Target, an AraC effector-binding domain-containing protein from Bacilli (possibly a single domain of it): MLLKDVEKVHKQKMKFIGFSTKASLNEDIQFNIVKNLREQILTQLPLIKNRLNDSIFLIQVYEEEEWTPDTPYTHMVAVEVKDFSVVPNAMITHTIPNGEFLVFKHRGPEENIDSTYIAMNEWLEENNYVAPRLFDIEQWEDLTAMNNHDHIIKIYIPL

Starting design, a 63-residue minibinder: YPDIKETAKYNIEQLREMLESGDRDPEKIKTIVNILEKAMDILGDNADEELRKEAEEVIKKVQ

Predicted structure:
Amino acid sequence: MLLKDVEKVHKQKMKFIGFSTKASLNEDIQFNIVKNLREQILTQLPLIKNRLNDSIFLIQVYEEEEWTPDTPYTHMVAVEVKDFSVVPNAMITHTIPNGEFLVFKHRGPEENIDSTYIAMNEWLEENNYVAPRLFDIEQWEDLTAMNNHDHIIKIYIPL
Amino acid sequence: YPDIKETAKYNIEQLREMLESGDRDPEKIKTIVNILEKAMDILGDNADEELRKEAEEVIKKVQ
């Protein structure tokens, strides 16, 4: 896996609505937590009138305690919205304040994304970005292309 | 950190700790083995030979 085109970007405040579950990574492996959240939001997309873009986002929010694969953390699958004026009853809101991010790109099928995470974690360590992050974001720009070798998933690491 | 390689290593170590302590709870073993096998399947060709051998050895020892 080649990590080329790592960018540092400034993002304005981001507003999300979607579905979330608190679960460990071991639970996600067992029960397809993120996949089920994705299915949930896809059935509800017609109810969301104020989307800012066509992307679906995975937001992972970590606790301040030491992370292990058994440590629960928040998984949210969401869409970006202009405001919270209309939030479907079953959905929750999440706001990420403006800030700086490193952006990594996964190129290829979604099923291979773990190789990108491995390379990303090595790159972060080699470049002295060793502080534990409180969250990260995946941006899925086109779910219909998930098996395409040209498919891109952007991974945002807050600075 | 959503790191499936680290998750496989973690679950290998959990099984090793159970062997060392003599904790042979069959339901706990079954759960951890299932998670480890799924993690190794997700890794596929991204698992190096050492990791594959470690997973295979510990799964055999707890069976």
């Amino acid at each position: 896996m080649l990590l080329k085109d790592v960018e540092k970007v400034h993002k304005q405040k981001m507003k999300f609505i979607g579905f979330s579950t608190k679960a460990s990574l071991n639970e996600d492996i067992q029960f397809n937590i993120v996949k089920n959240l994705r299915e949930q939001i896809l059935t509800q997309l017609p109810l969301i009138k104020n989307r800012l873009n066509d992307s679906i986002f995975l937001i992972q929010v970590y606790e301040e305690e030491e992370w292990t694969p058994d440590t629960p953390y928040t998984h949210m699958v969401a869409v970006e919205v202009k405001d919270f004026s209309v939030v479907p009853n079953a959905m929750i809101t999440h706001t990420i304040p403006n800030g700086e991010f490193l952006v990594f790109k996964h190129r290829g099928p979604e099923e291979n994304i773990d190789s990108t995470y491995i390379a990303m974690n090595e790159w972060l360590e080699e470049n002295n970005y060793v502080a534990p992050r409180l969250f990260d974001i995946e941006q899925w720009e086109d779910l219909t292309a998930m098996n395409n070798h040209d498919h891109i998933i952007k991974i945002y690491i807050p600075l | 950190y959503p790191d499936i390689k680290e998750t496989a290593k973690y679950n290998i170590e959990q099984l090793r700790e159970m062997l060392e302590s003599g904790d042979r709870d069959p339901e706990k073993i079954k759960t951890i083995v299932n998670i480890l096998e799924k993690a190794m399947d997700i890794l596929g060709d991204n698992a190096d030979e050492e990791l594959r051998k470690e997973a295979e050895e510990v799964i055999k020892k707890v069976q």

The site combined helical and loop surfaces of the target. One helical stretch offered nonpolar L25 and I29 beside polar N26 and Q30, and another carried D114, S115, Y117, I118 and N121. Target loops added Y62, the run from W67 to D70, and R133. The binder met this surface with its N-terminal loop, its first two helices and the loop after them.

All structures were predicted, and the binding outcomes were computed from their interfaces rather than measured. Each variant was made from the best design so far, the incumbent, and compared with it.

## Variant 1: N46T

N46T was predicted to weaken binding. N46, in the loop after the binder's second helix, had rested against target S115. With threonine, the binder could not be placed reliably. Branching close to the backbone may have suited this loop poorly, but there were no dependable contacts to confirm that.

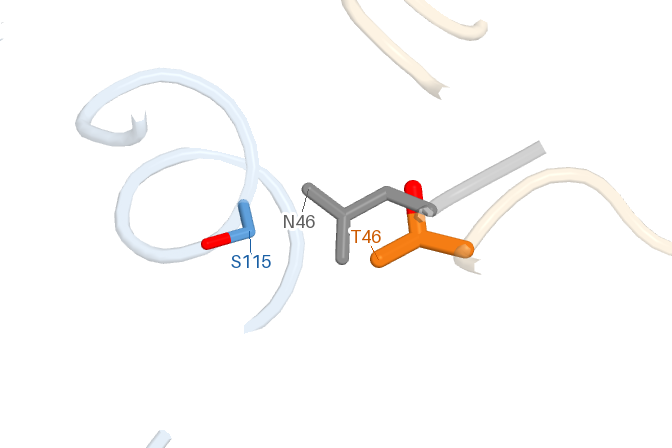
Binder substitution N46T beside target S115, with the old side chain in gray, the new one in orange and the target residue in blue. Only one of the repeated predictions is pictured each time, with dashes for its possible hydrogen bonds; the description keeps to bonds found in a majority of the models.

## Variant 2: T7Y

The predicted effect of T7Y was negative. T7, on the binder's first helix, had sat against target L25 and P69. A ring might in principle suit such nonpolar neighbors, but the tyrosine variant had no trustworthy pose, suggesting too little room for one.

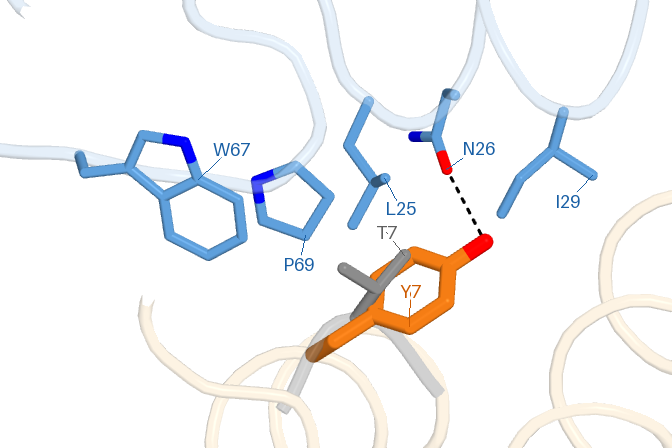
T7Y among target L25, N26, I29, W67 and P69.

## Variant 3: D3L

D3L left predicted binding about the same. In the binder's N-terminal loop, aspartate's hydrogen bond to target N121 gave way to leucine contacts with target W67 and Y117. Backbone hydrogen bonds appeared from binder Y1 to target Y62 and from binder I4 to target D114, while Y1 replaced binder P2 against Y62. Gains and losses apparently balanced, and the substitution was not kept.

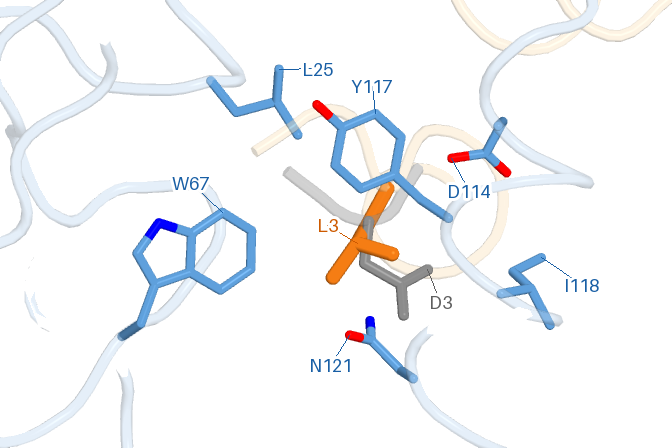
D3L near target W67, D114, Y117, I118 and N121.

## Variant 4: P2G

P2G was predicted to be roughly neutral and was not adopted. The binder's loop proline had leaned on target Y62, whereas glycine found no consistent partner. Binder Y1 took over that contact and added a backbone hydrogen bond to Y62, perhaps compensating. Binder D3 also came close to target D114, a potentially repulsive pairing of negative charges.

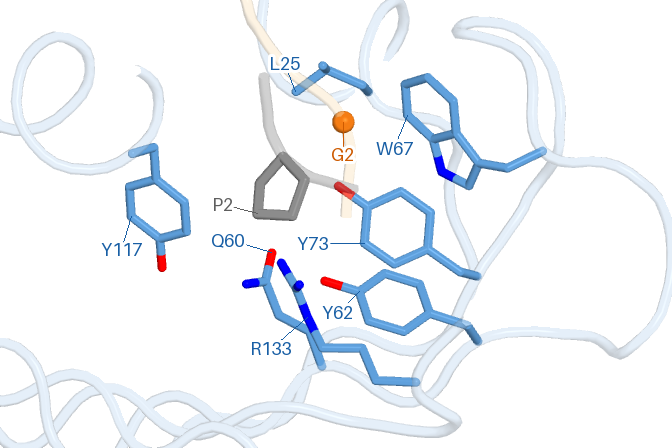
P2G with target L25, Y62, W67, Y73 and R133.

## Variant 5: P2L and T7F

Together, P2L and T7F were predicted to diminish binding. Binder P2 had met target Y62, and binder T7 had met target L25 and P69, but the variant's placement was too uncertain to assign new contacts. Crowding by phenylalanine would fit the T7Y result, although this pair did not separate the two substitutions.

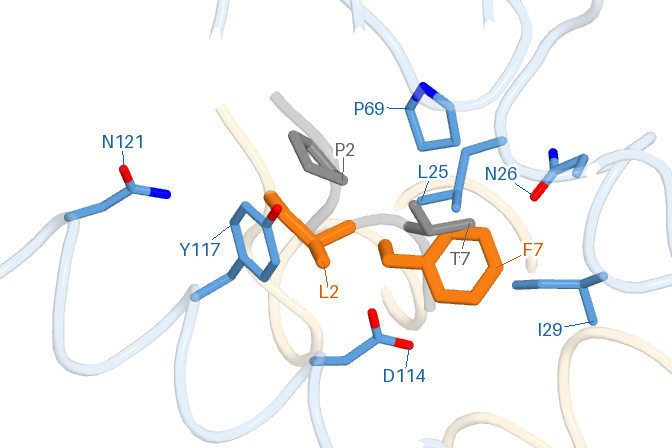
P2L and T7F with target L25, I29, P69, D114 and Y117.

## Variant 6: T7W

T7W was predicted to weaken binding. It put the largest aromatic side chain where the binder's threonine had fitted against target L25 and P69, and no reliable complex emerged. This supported the inference that space on this face of the first helix was tight.

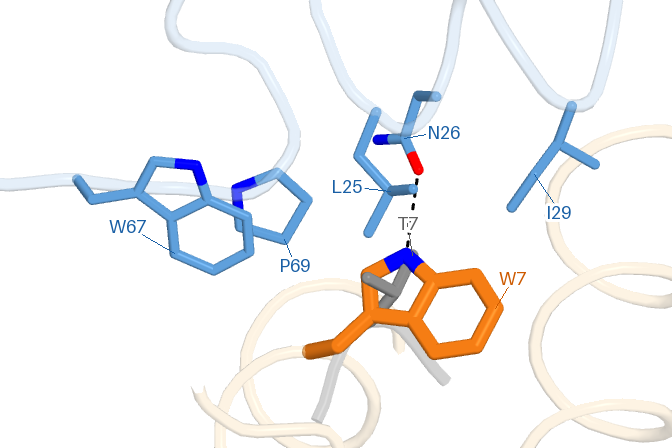
T7W beside target L25, N26, I29, W67 and P69.

## Variant 7: I35V

Predicted binding was essentially unchanged by I35V. On the binder's second helix, I35 had lain across target N26, I29 and Q30. Valine keeps the branched, nonpolar character with one carbon fewer, which may explain the tolerance. Its pose was uncertain, however, and isoleucine stayed.

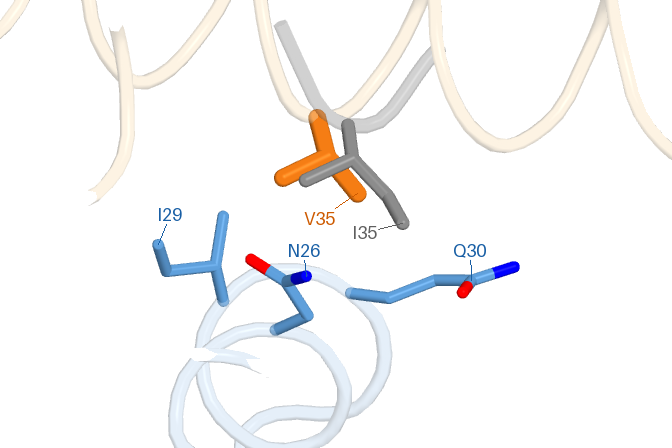
I35V facing target N26, I29 and Q30.

## Variant 8: Y10E

For Y10E, the predicted effect was negative. Y10, on the binder's first helix, had covered target T68, P69 and D70 and hydrogen-bonded to D70. The variant lacked a dependable pose, but losing the ring and bringing a negative charge toward D70 were both plausible costs.

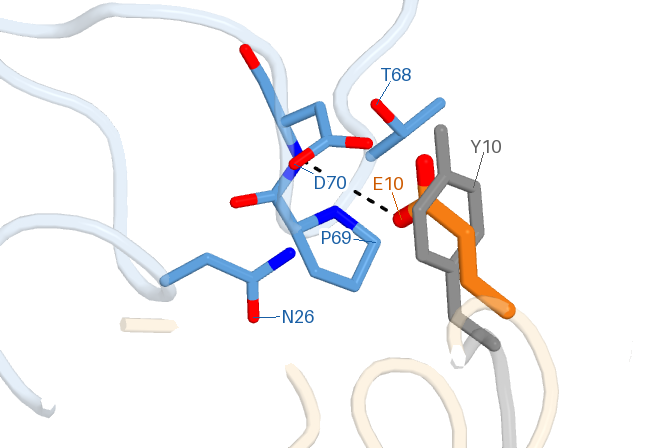
Y10E near target N26, T68, P69 and D70.

## Variant 9: I35Y

I35Y was predicted to diminish binding. The binder's isoleucine had fitted against target N26, I29 and Q30, while tyrosine left the binding arrangement unresolved. Given the neutral valine result, this helical surface seemed to prefer a compact aliphatic group to a long aromatic one.

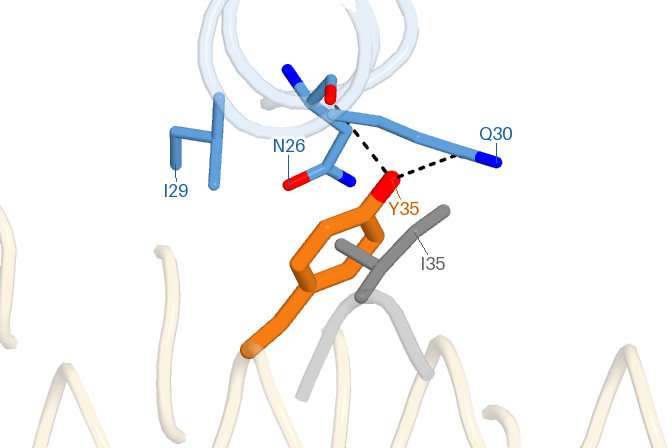
I35Y alongside target N26, I29 and Q30.

## Variant 10: I4V

I4V had a negative predicted effect. I4, at the start of the binder's first helix, had bridged target I29 and D114, linking the site's helical stretches. Valine may have been too short to span them, though its model was too uncertain to show this. The starting design remained the incumbent.

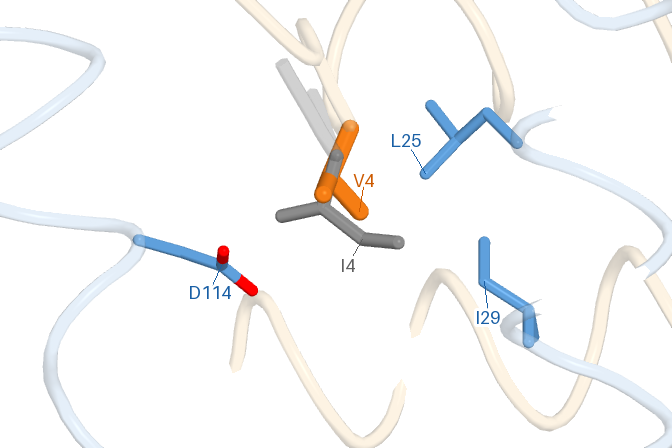
I4V with target L25, I29 and D114.

## Variant 11: D3T

D3T was predicted to boost binding greatly, and this variant became the incumbent. The binder's loop residue gave up its hydrogen bond to target N121 and settled against target I118. Nearby, binder Y1 gained contact with target Y62, and binder P2 with target L25 and Y73.

Removing a negative charge near target D114 may have helped, but leucine had also removed it without benefit. Threonine's smaller, branched shape therefore probably mattered, perhaps by letting the whole loop seat more closely.

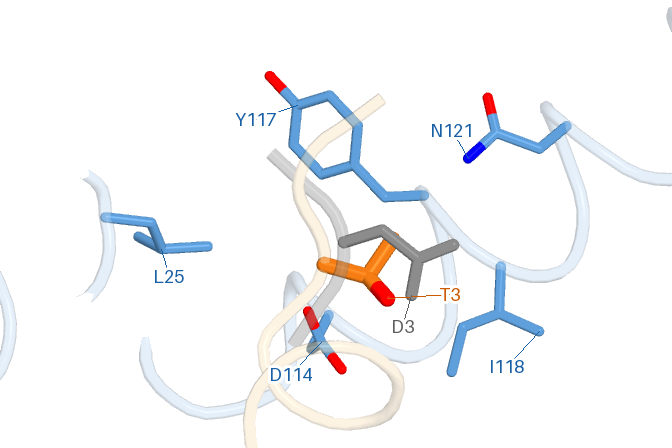
D3T among target D114, Y117, I118 and N121.

## Variant 12: P2L

P2L was predicted to strengthen binding and was carried forward with D3T. In the incumbent, binder P2 had nestled among target L25, Y62, W67 and Y73. Leucine lay against target T68 and P69 instead. A freer backbone and a longer nonpolar side chain may have suited that target loop, although the exchange of contacts did not by itself explain the gain. The result cast suspicion on T7F in variant 5, with the caveat that D3T had been absent there.

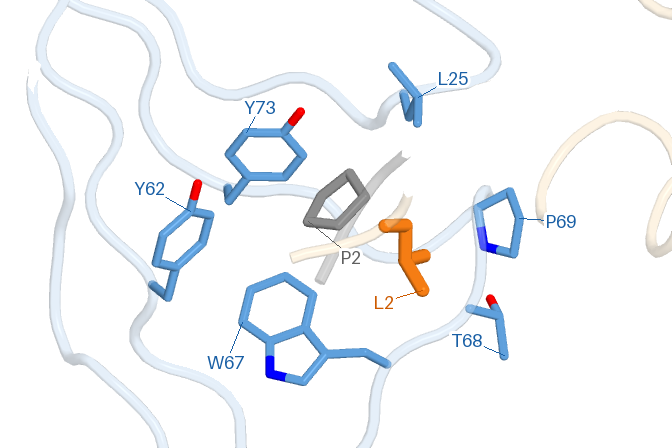
P2L with target L25, Y62, W67, T68, P69 and Y73.

## Variant 13: L43Y

The predicted effect of L43Y was negative, so leucine was retained. This residue on the binder's second helix only grazed target D114, both before and after the substitution. The larger ring gained nothing at the interface, and the contacts did not explain the decline.

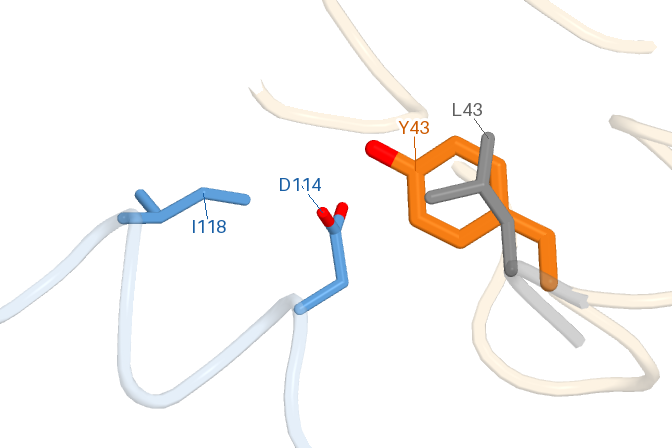
L43Y near target D114 and I118.

## Variant 14: L2A and T31F

Combining L2A with T31F was predicted to weaken binding sharply. In the binder's N-terminal loop, alanine touched target W67 in place of leucine's partners, T68 and P69. On the second helix, phenylalanine pressed against target Q30, which threonine had only brushed. Binder I35 lost its contact with Q30, while binder N34 gained a hydrogen bond to it and binder T7 gained contact with target L25.

Either the shortened loop residue or the rearrangement around Q30 could have been responsible, or both. Neither substitution was kept.

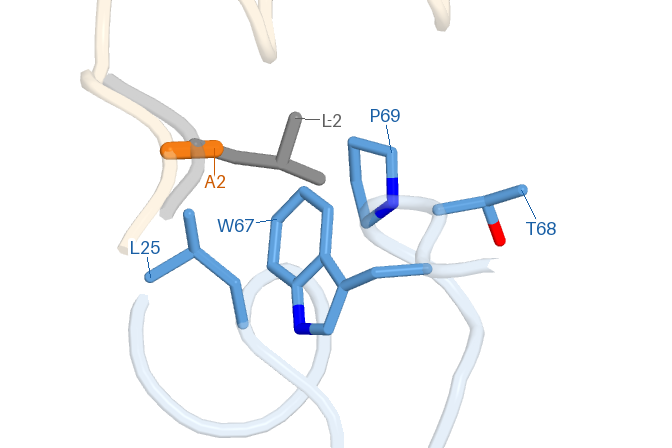
L2A beside target L25, W67, T68 and P69.

## Variant 15: T7Y

T7Y, now made alongside the retained P2L and D3T, was predicted to diminish binding greatly. Binder T7 had been lying against target I29 and P69, and tyrosine again left the complex without a credible pose. The altered N-terminal loop had apparently opened no room for a ring.

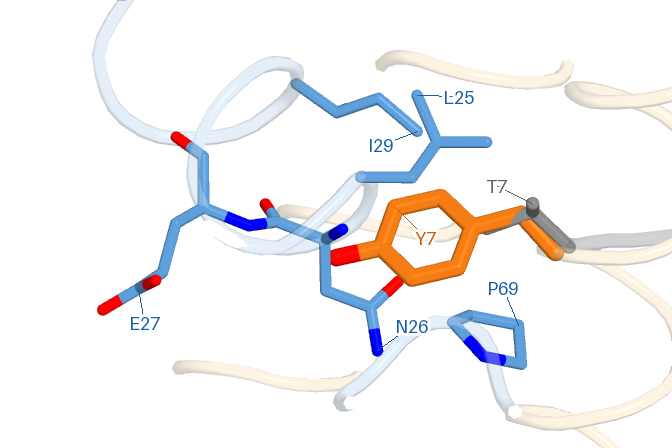
T7Y, with the variant laid onto the earlier design's pose, near target L25, N26, E27, I29 and P69.

## Variant 16: K38S and I42V

K38S with I42V had a strongly negative predicted effect. On the binder's second helix, K38 had rested on target I29 and hydrogen-bonded to the backbone of target Q30, while I42 made only glancing contact with target E111. The variant could not be positioned with confidence. Serine lacks the reach that lets lysine combine nonpolar contact with a distant hydrogen bond, making K38S the likelier cause, but neither substitution was tested alone.

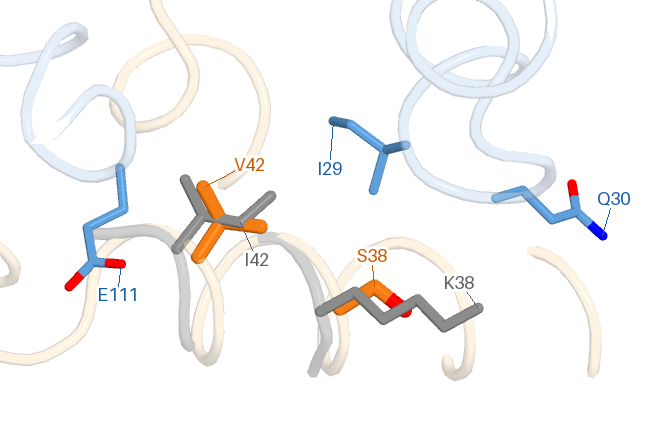
K38S and I42V with target I29, Q30 and E111.

## Variant 17: Y10V

Y10V was predicted to weaken binding, leaving the incumbent in place. Valine kept the contact with target P69 but lost tyrosine's contacts with target T68 and D70, including the hydrogen bond. Binder T7 also lost touch with target I29. Taken with Y10E, this suggested that the target loop favored a broad ring with a hydrogen-bonding tip.

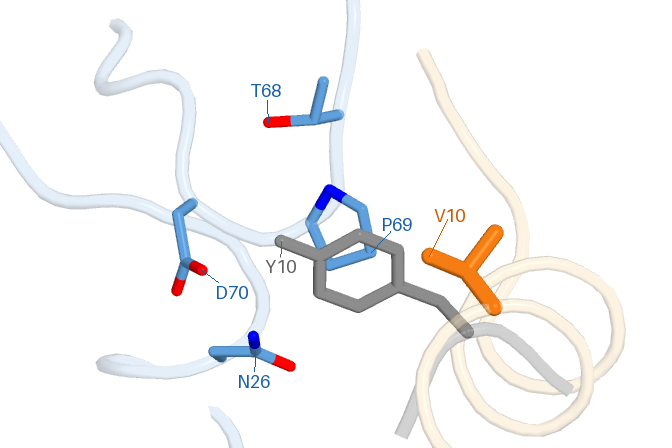
Y10V near target N26, T68, P69 and D70.

## Variant 18: T7A and N46L

T7A and N46L together were predicted to strengthen binding greatly, and both were kept. On the binder's first helix, alanine sat against target L25 and P69, where threonine had met I29 and P69. In the loop after the second helix, leucine lay against target D114 and S115, whereas asparagine had only skimmed target N112 and S115. Binder A39 also gained contact with target I29.

The smaller residue may have let the helices approach more closely while leucine filled out the edge of the interface. The gain could be assigned only to the pair.

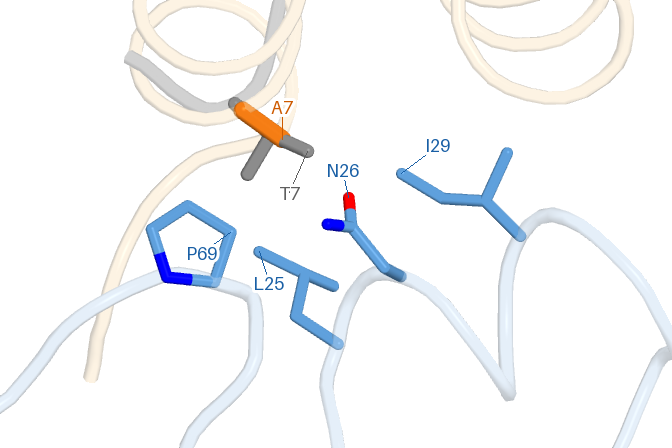
T7A among target L25, N26, I29 and P69.

## The final design

Variant 18 was the best overall. It carried P2L, D3T, T7A and N46L, had a confidently modelled interface, and was predicted to bind far better than the starting design.

Final sequence: YLTIKEAAKYNIEQLREMLESGDRDPEKIKTIVNILEKAMDILGDLADEELRKEAEEVIKKVQ

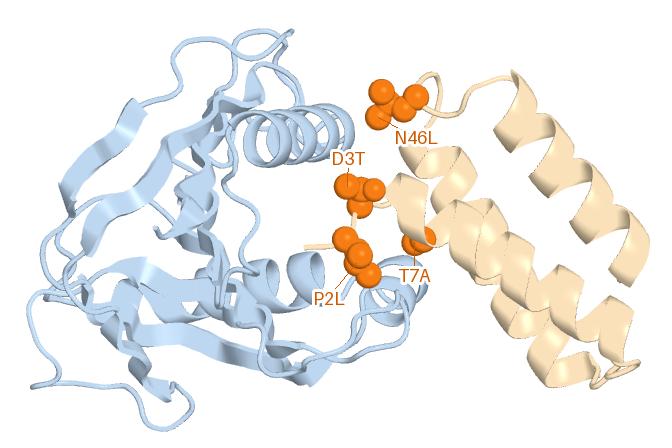
The whole final complex, with the target in pale blue, the binder in pale orange and side chains that differ from the start as orange spheres.

## What this target wants from a binder

The predictions favored an N-terminal loop with uncharged side chains fitted to the target's aromatic and nonpolar residues. Binder Y1, never varied, lay against target Y62, W67, P132 and R133. Leucine at binder position 2 reached target W67, T68 and P69, and threonine at position 3 met target Y117 and I118, doing much better than aspartate or leucine.

On the binder's first helix, the preferred pattern was isoleucine at position 4 spanning target I29 and D114, a small residue at 7 against target L25 and P69, and tyrosine at 10 along target T68 to D70. Hydrogen bonds from the binder's I4 and K5 backbone to target D114, and from binder N11 to target N26, completed this face.

On the second helix, binder I35, K38 and A39 gathered around target I29. The predictions favored a compact aliphatic residue at 35 and, on evidence from paired substitutions only, a long lysine at 38 and leucine at loop position 46 together with alanine at 7.

The clearest thing to avoid in the binder was an aromatic ring at position 7. The predictions also disfavored tyrosine at 35 or 43, valine at 4, glutamate or valine at 10, and the pairs L2A with T31F and K38S with I42V.